A binder for this site on a Saccharomycetales ferroxidase had to cover a surface built largely of strands, where aliphatic side chains and a tryptophan lay among polar and charged groups. The chemical problem was to bury the hydrophobic parts without leaving their polar neighbours short of both water and partners.

Target sequence: MGSMMSTRFESIASSTTGQNIPESVLNLKQDDYRRLADDTLELISTDLEDFFEDKNILDADVENSAGILTINTTKGIYVINKQPPNKQLWLSSPLSGPKRFDYLDKQWKCMRNNRKLYDILKEEVNQIFGDFQFSEEF

Starting nanobody (VHH): QVQLQESGGGLVQAGGSLRLSCAASGNSISNDYMGWYRQAPGKEREFVAAIVIGDITNYADSVKGRFTISRDNAKNTVYLQMNSLKPEDTAVYYCASIPRDYWGQGTQVTVSS

A model of the two together, with the target as the first chain:
Amino acid sequence: MGSMMSTRFESIASSTTGQNIPESVLNLKQDDYRRLADDTLELISTDLEDFFEDKNILDADVENSAGILTINTTKGIYVINKQPPNKQLWLSSPLSGPKRFDYLDKQWKCMRNNRKLYDILKEEVNQIFGDFQFSEEF
Amino acid sequence: QVQLQESGGGLVQAGGSLRLSCAASGNSISNDYMGWYRQAPGKEREFVAAIVIGDITNYADSVKGRFTISRDNAKNTVYLQMNSLKPEDTAVYYCASIPRDYWGQGTQVTVSS
Repeated sequence: MGSMMSTRFESIASSTTGQNIPESVLNLKQDDYRRLADDTLELISTDLEDFFEDKNILDADVENSAGILTINTTKGIYVINKQPPNKQLWLSSPLSGPKRFDYLDKQWKCMRNNRKLYDILKEEVNQIFGDFQFSEEF
Repeated sequence: QVQLQESGGGLVQAGGSLRLSCAASGNSISNDYMGWYRQAPGKEREFVAAIVIGDITNYADSVKGRFTISRDNAKNTVYLQMNSLKPEDTAVYYCASIPRDYWGQGTQVTVSS
């Protein structure tokens, strides 16, 4: 019963430990988070819309509305949404499952494996469709 | 804050069915990304199914059409209905609130040929 109920396991900060959370993550202002997150979702949406149109892909679609981005593919539905209380982006991938990302070093990174949202989406979109590049890193 | 407890595992013949349950205590999971993962001996833990915002669901290719994830918000519980089970489905199954980094202890599923 004891140590498994500790604040370390129950705290969002303690699951990553305070020692491992960079100051830039801790100090990110909500207004900056909102702008960065909105800009990221818009970039992803715009790049995918252009890609689907450019490649004449008719069985996929992307929609960005109310802080929730969905990408419909033959492999399933990607969902990326804002999580303002935590200053995060959450991803549900039909290929690799749910992930969360903090804004670190000007990029959205998963703290469990240090993978970038940019890299995961680029790799998986290429796995499904091929020949895809984002216009910027994020 | 959230504790997850899996149940419903067991031994079943190939072609059979099982229903796994994941009871959450503490905070409501109604808006969480919830998922099932599995780990066979000697293998990495792998994604099985997820239920997210708006009850949108995703499945690994290996289980599509056979497994169904669902959620009962009133009972704060997530389910995995597993049909047409195969020996390669043998694993410890874990329920997780991945964005919140909470995991259950796992429940063993063994599918005999």

All structures were computer models, and the effects on binding were predicted from them rather than measured. Numbering is sequential along each chain and follows no antibody scheme.

## Y33S and Y59I

As a variant of the starting design, the first template, Y33S with Y59I was predicted to be a weaker binder. In CDR1, Tyr33 had hydrogen-bonded to target Asn81 and lain against Trp90, Leu91, Ser92 and Pro98, while Tyr59 in CDR2 only grazed target Pro94. The variant could not be placed reliably. Losing the Tyr33 ring was the likelier cause, though neither substitution was isolated.

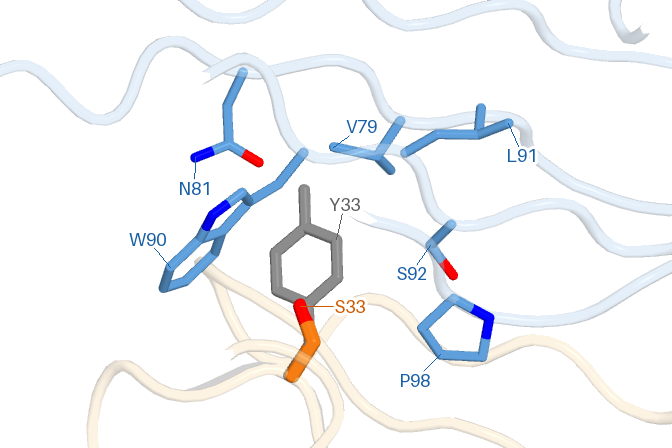
Y33S, with the old side chain gray, the new one orange, and target residues including Asn81, Trp90 and Pro98 blue. The close-ups each come from a single predicted structure, whose polar contacts are dashed; a bond that most other predictions lack is treated as absent in the text.

## D101Y and Y102W

The binder bearing D101Y and Y102W in CDR3 was expected to engage the target less tightly than the template. Asp101 had formed a salt bridge with target Arg112, which tyrosine could not replace, and binder Tyr102 had lacked a steady partner. No dependable pose emerged to separate their effects.

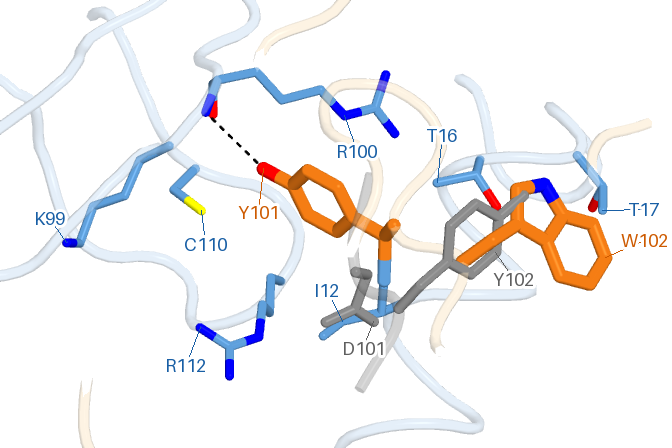
D101Y and Y102W near target Thr16, Arg100 and Arg112.

## I29F

The prediction for I29F in CDR1 was a worse binder. Neither side chain touched the target consistently. The pose shifted and binder Asp101 gained packing against target Arg112, but these contacts did not explain the decline.

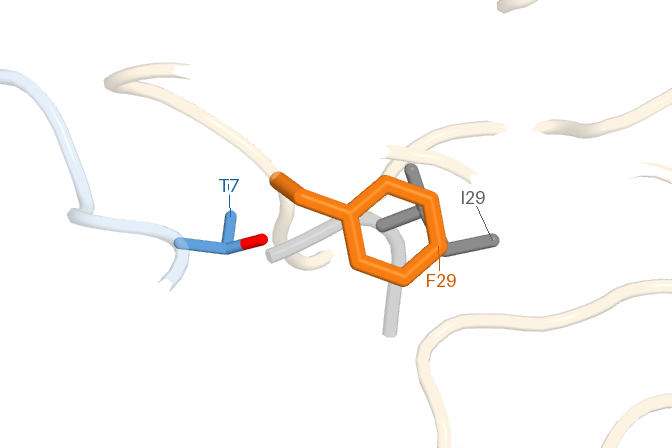
I29F near target Thr7, with the old binder overlaid on the new pose.

## Y33F and Y59W

Combining Y33F with Y59W gave a weaker predicted binder than the template. Phenylalanine lacked the hydroxyl for bonding to target Asn81, and tryptophan added bulk at the interface edge near target Pro94. The pose was uncertain, and either change could have been responsible.

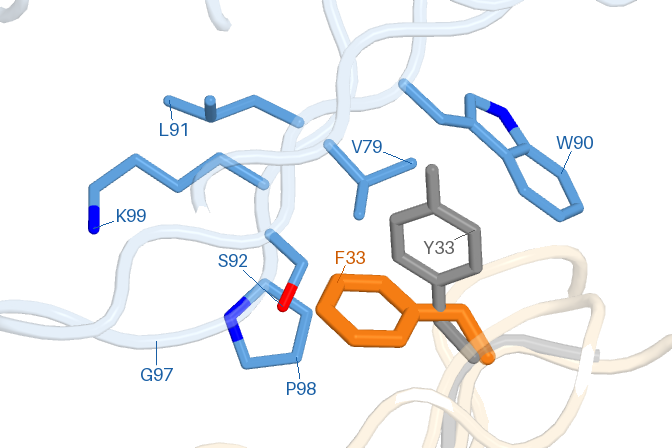
Y33F overlaid on the earlier pose, near target Trp90, Ser92 and Pro98.

## Y33D and P99F

With Y33D and P99F, the binder was computed to engage far less tightly than the template. Pro99 in CDR3 had rested on target Trp90 and Arg100, its backbone hydrogen-bonding to the latter. No reliable pose was found. A charge in place of the Tyr33 ring and a bulky group in place of proline plausibly disturbed the packing around target Trp90.

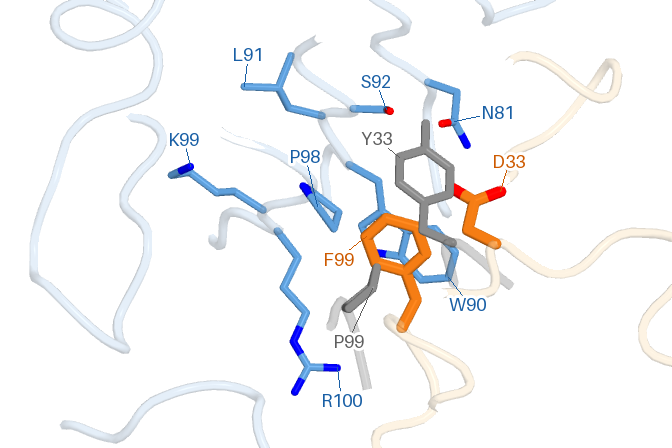
Y33D and P99F beside target Asn81, Trp90 and Arg100.

## Y33Q

Y33Q alone was assessed as probably a far worse binder than the template, and its placement was unresolved. Glutamine can form hydrogen bonds, so the result suggested that polarity could not stand in for a broad ring against target Trp90 and Pro98.

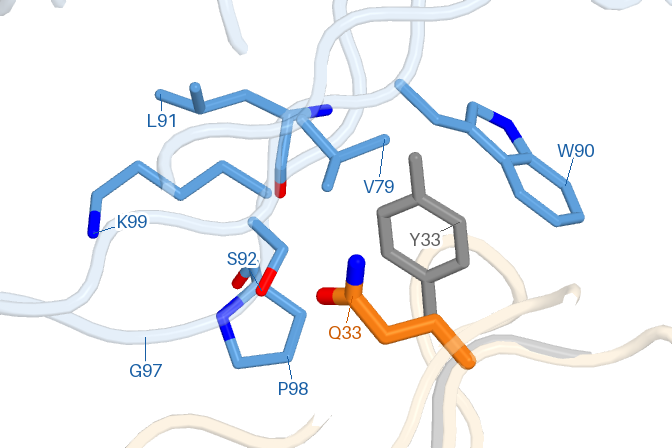
Y33Q overlaid on the earlier pose, near target Val79, Trp90 and Pro98.

## G54L

The G54L variant was a stronger predicted binder and became the template. Neither glycine nor leucine at this CDR2 position made a lasting target contact, but neighbouring Ile53 gained packing on target Val79. The benefit may have been indirect, with the less flexible leucine favouring a useful loop shape.

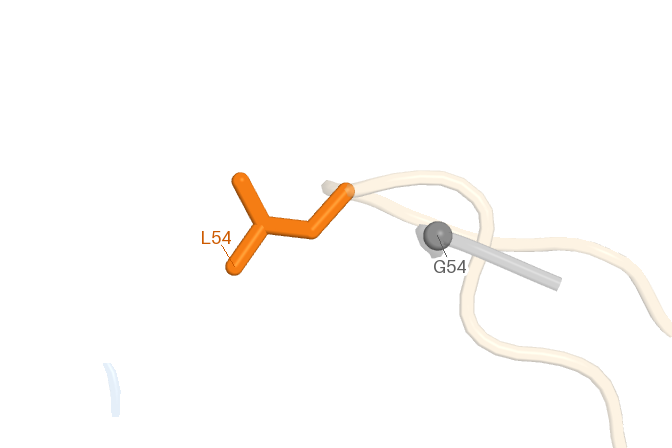
G54L, with no target residue close enough to be drawn.

## Y33F and D101S

The binder bearing Y33F and D101S was modelled as engaging less tightly than the new template. Phe33 kept most of the ring contacts but lost target Pro98 and the hydrogen bond to target Asn81. In this template Asp101 had formed a salt bridge with target Arg100, which serine only brushed. Either polar loss could have mattered.

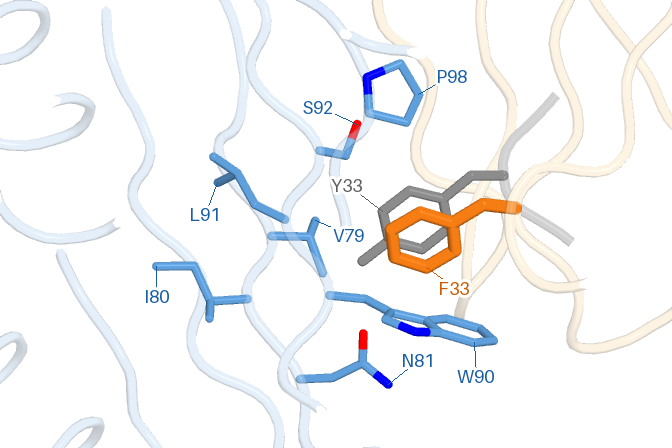
Y33F among target Asn81, Trp90, Ser92 and Pro98.

## Y33F

On its own, Y33F was predicted to make a worse binder than the template. The ring still lay against target Asn81, Trp90, Leu91, Ser92 and Pro98, but the hydrogen bond to Asn81 was gone. This pointed to a contribution from the tyrosine hydroxyl in this pose.

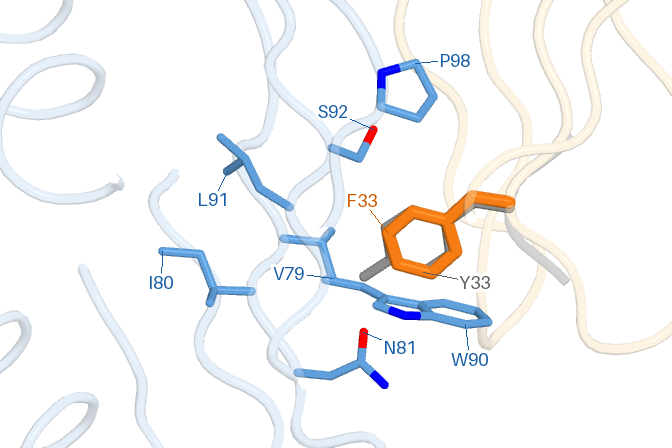
Y33F beside target Asn81, Trp90 and Leu91.

## V52Y

As a variant of the template, V52Y was a far weaker predicted binder. Val52 in CDR2 had fitted against target Val79 and Ser92. Tyrosine was probably too large for that space, although there was no trustworthy pose to confirm it.

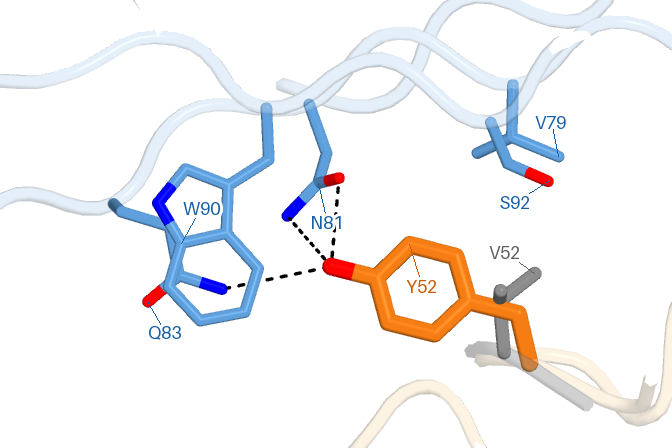
V52Y near target Val79, Trp90 and Ser92.

## I98V

The binder bearing I98V was expected to engage more tightly than the template, and the substitution was carried forward with G54L. This CDR3 residue exchanged contact with target Pro98 for target Trp90, while binder Pro99 picked up Pro98. Removing one methylene group apparently let the loop settle against both.

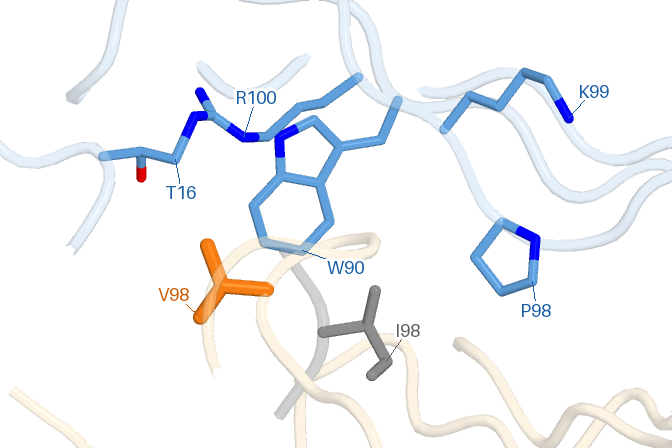
I98V near target Trp90, Pro98 and Arg100.

## V98L

The computed verdict on V98L was a worse binder than the template. Leucine gave up target Trp90 for target Pro98 and Lys99, and added a backbone hydrogen bond to target Arg100. These new contacts seemingly did not make up for valine's fit.

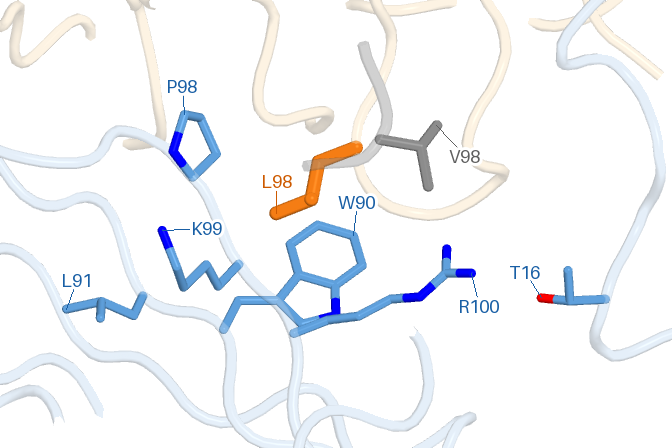
V98L beside target Trp90, Pro98, Lys99 and Arg100.

## S28T and V98L

Pairing S28T with V98L gave a weaker predicted binder than the template. Position 28 in CDR1 had no steady contact before or after, and Leu98 again traded target Trp90 for Pro98. In the shifted pose, binder Tyr33 gained a hydrogen bond to the target's Trp90 backbone but lost packing on Asn81. Binder Phe47 and Pro99 also lost target Ser96 and Pro98, respectively. Threonine thus did not rescue the leucine.

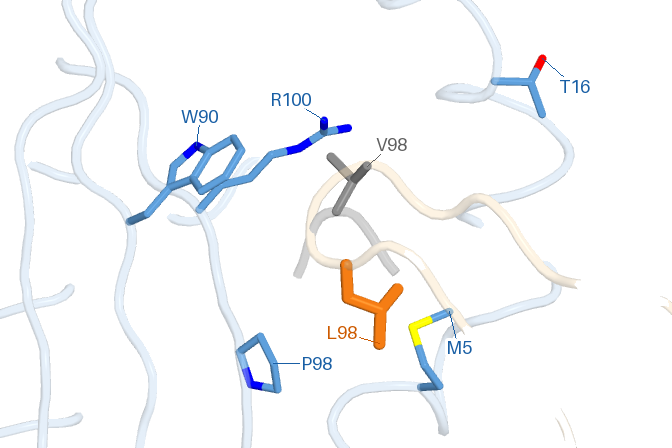
V98L near target Met5, Trp90 and Pro98.

## Y33N and V98D

With Y33N and V98D, the binder was predicted to engage far less tightly than the template. Asn33 kept only target Trp90, and Asp98 formed a salt bridge with target Arg100. The pose moved, bringing binder Leu54 onto target Ile68 and binder Arg100 onto target Arg112, while binder Phe47, Ile53 and Pro99 each lost packing. The new ion pair apparently could not offset the lost hydrophobic contact.

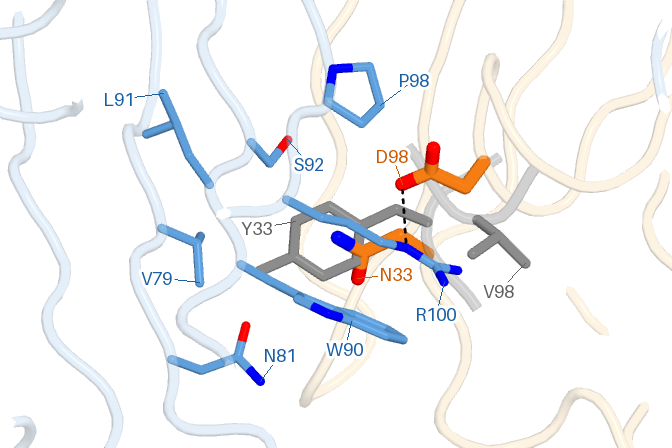
Y33N and V98D among target Asn81, Trp90 and Arg100.

## N58F and P99D

N58F with P99D was computed to be a far worse binder than the template. Asn58 in CDR2 had hydrogen-bonded to the target's Ile77 backbone and Ser92, which a phenyl ring could not do. Binder Pro99 had lain against target Trp90, Pro98, Lys99 and Arg100. The variant had no settled pose, and the cost could not be assigned to either substitution.

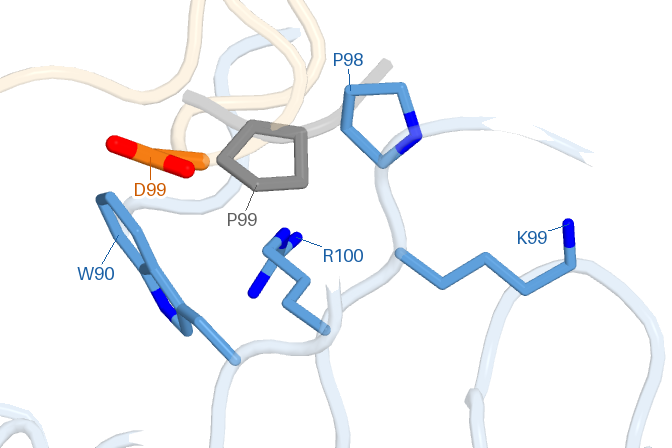
P99D overlaid on the earlier pose, near target Trp90, Pro98, Lys99 and Arg100.

## V52T

The V52T variant was a far weaker predicted binder than the template. Threonine kept target Val79 but lost Ser92, and binder Ile53 came away from target Ile68, Val79 and Asn81. New packing by binder Phe47, Leu54 and Val98 did not compensate. Since threonine is close to valine in shape, its polarity was the likely problem.

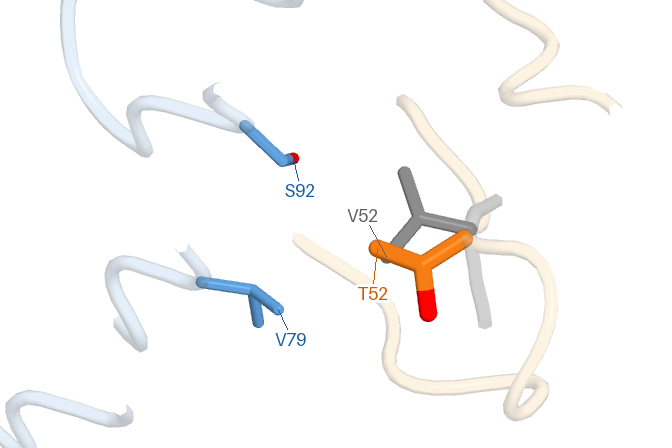
V52T beside target Val79 and Ser92.

## I53F

The binder bearing I53F in CDR2 was modelled as engaging less tightly than the template. Phenylalanine reached the same target residues, Ile68, Val79 and Asn81, but binder Val52 lost target Ser92 and binder Asp101 lost target Thr16. The larger ring may have disturbed the fit elsewhere without finding a new partner.

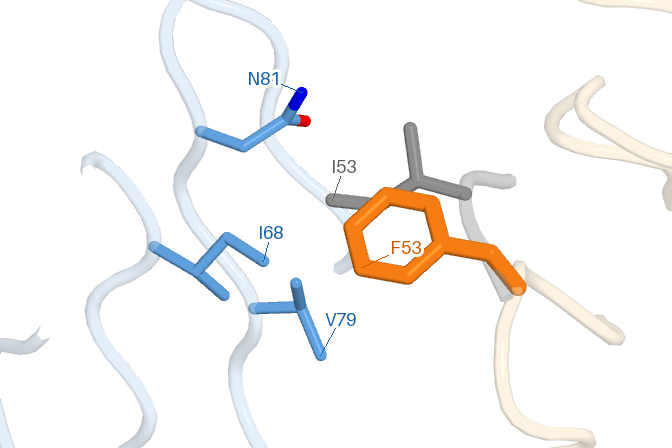
I53F against target Ile68, Val79 and Asn81.

## V98L and R100D

The prediction for V98L with R100D was a better binder than the template, and both substitutions were kept. The binder's Arg100, in CDR3, had sat near the like-charged target Lys99, whereas Asp100 formed a salt bridge with the target's own Arg100. Leu98 again took target Pro98 in place of Trp90. As the pose shifted, binder Leu54 reached target Ile68 and binder Asn58 packed against target Ile77, while binder Tyr33 lost target Trp90 and Asn81, hydrogen bond included. Because V98L alone had been unfavourable, the charge reversal probably drove the gain, although it was never tried beside Val98.

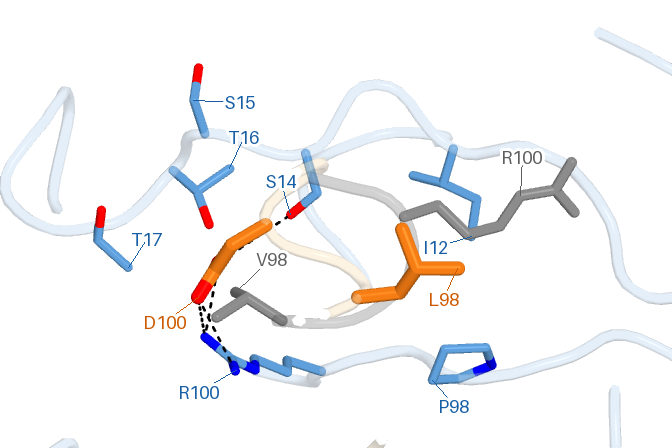
V98L and R100D near target Thr16, Pro98 and Arg100, with the old binder overlaid on the new pose.

## The resulting design

The best design overall carried G54L, I98L (by way of valine) and R100D. It was predicted to bind far better than the start, with a confidently modelled interface.

Final sequence: QVQLQESGGGLVQAGGSLRLSCAASGNSISNDYMGWYRQAPGKEREFVAAIVILDITNYADSVKGRFTISRDNAKNTVYLQMNSLKPEDTAVYYCASLPDDYWGQGTQVTVSS

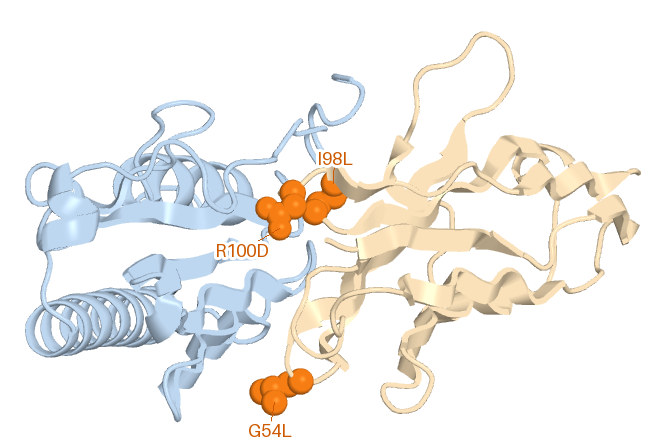
The whole final complex, with the target pale blue, the binder pale orange and the side chains that differ from the start as orange spheres.

## What the predictions favoured

In CDR2, the predictions favoured aliphatic side chains (Val52, Ile53, Leu54 and Ile56) over the target's Ile68, Ile77 and Val79, with binder Asn58 hydrogen-bonding to the Ile77 backbone. In CDR1, tyrosine outperformed every replacement tried at position 33, even though it kept only target Pro98 in the final pose. In CDR3, they favoured Pro99 against target Pro98 and Arg100, with an acidic residue at binder position 100 facing that basic patch. Position 98 suited an aliphatic residue: valine was preferred while the binder kept Arg100, and leucine succeeded only alongside Asp100.

The changes to avoid were bulk or polarity at binder position 52, phenylalanine at 29 or 53, and loss of the ring at 33. Replacing binder Asn58, Pro99 or Asp101 was also disfavoured, though each was tested only together with another substitution.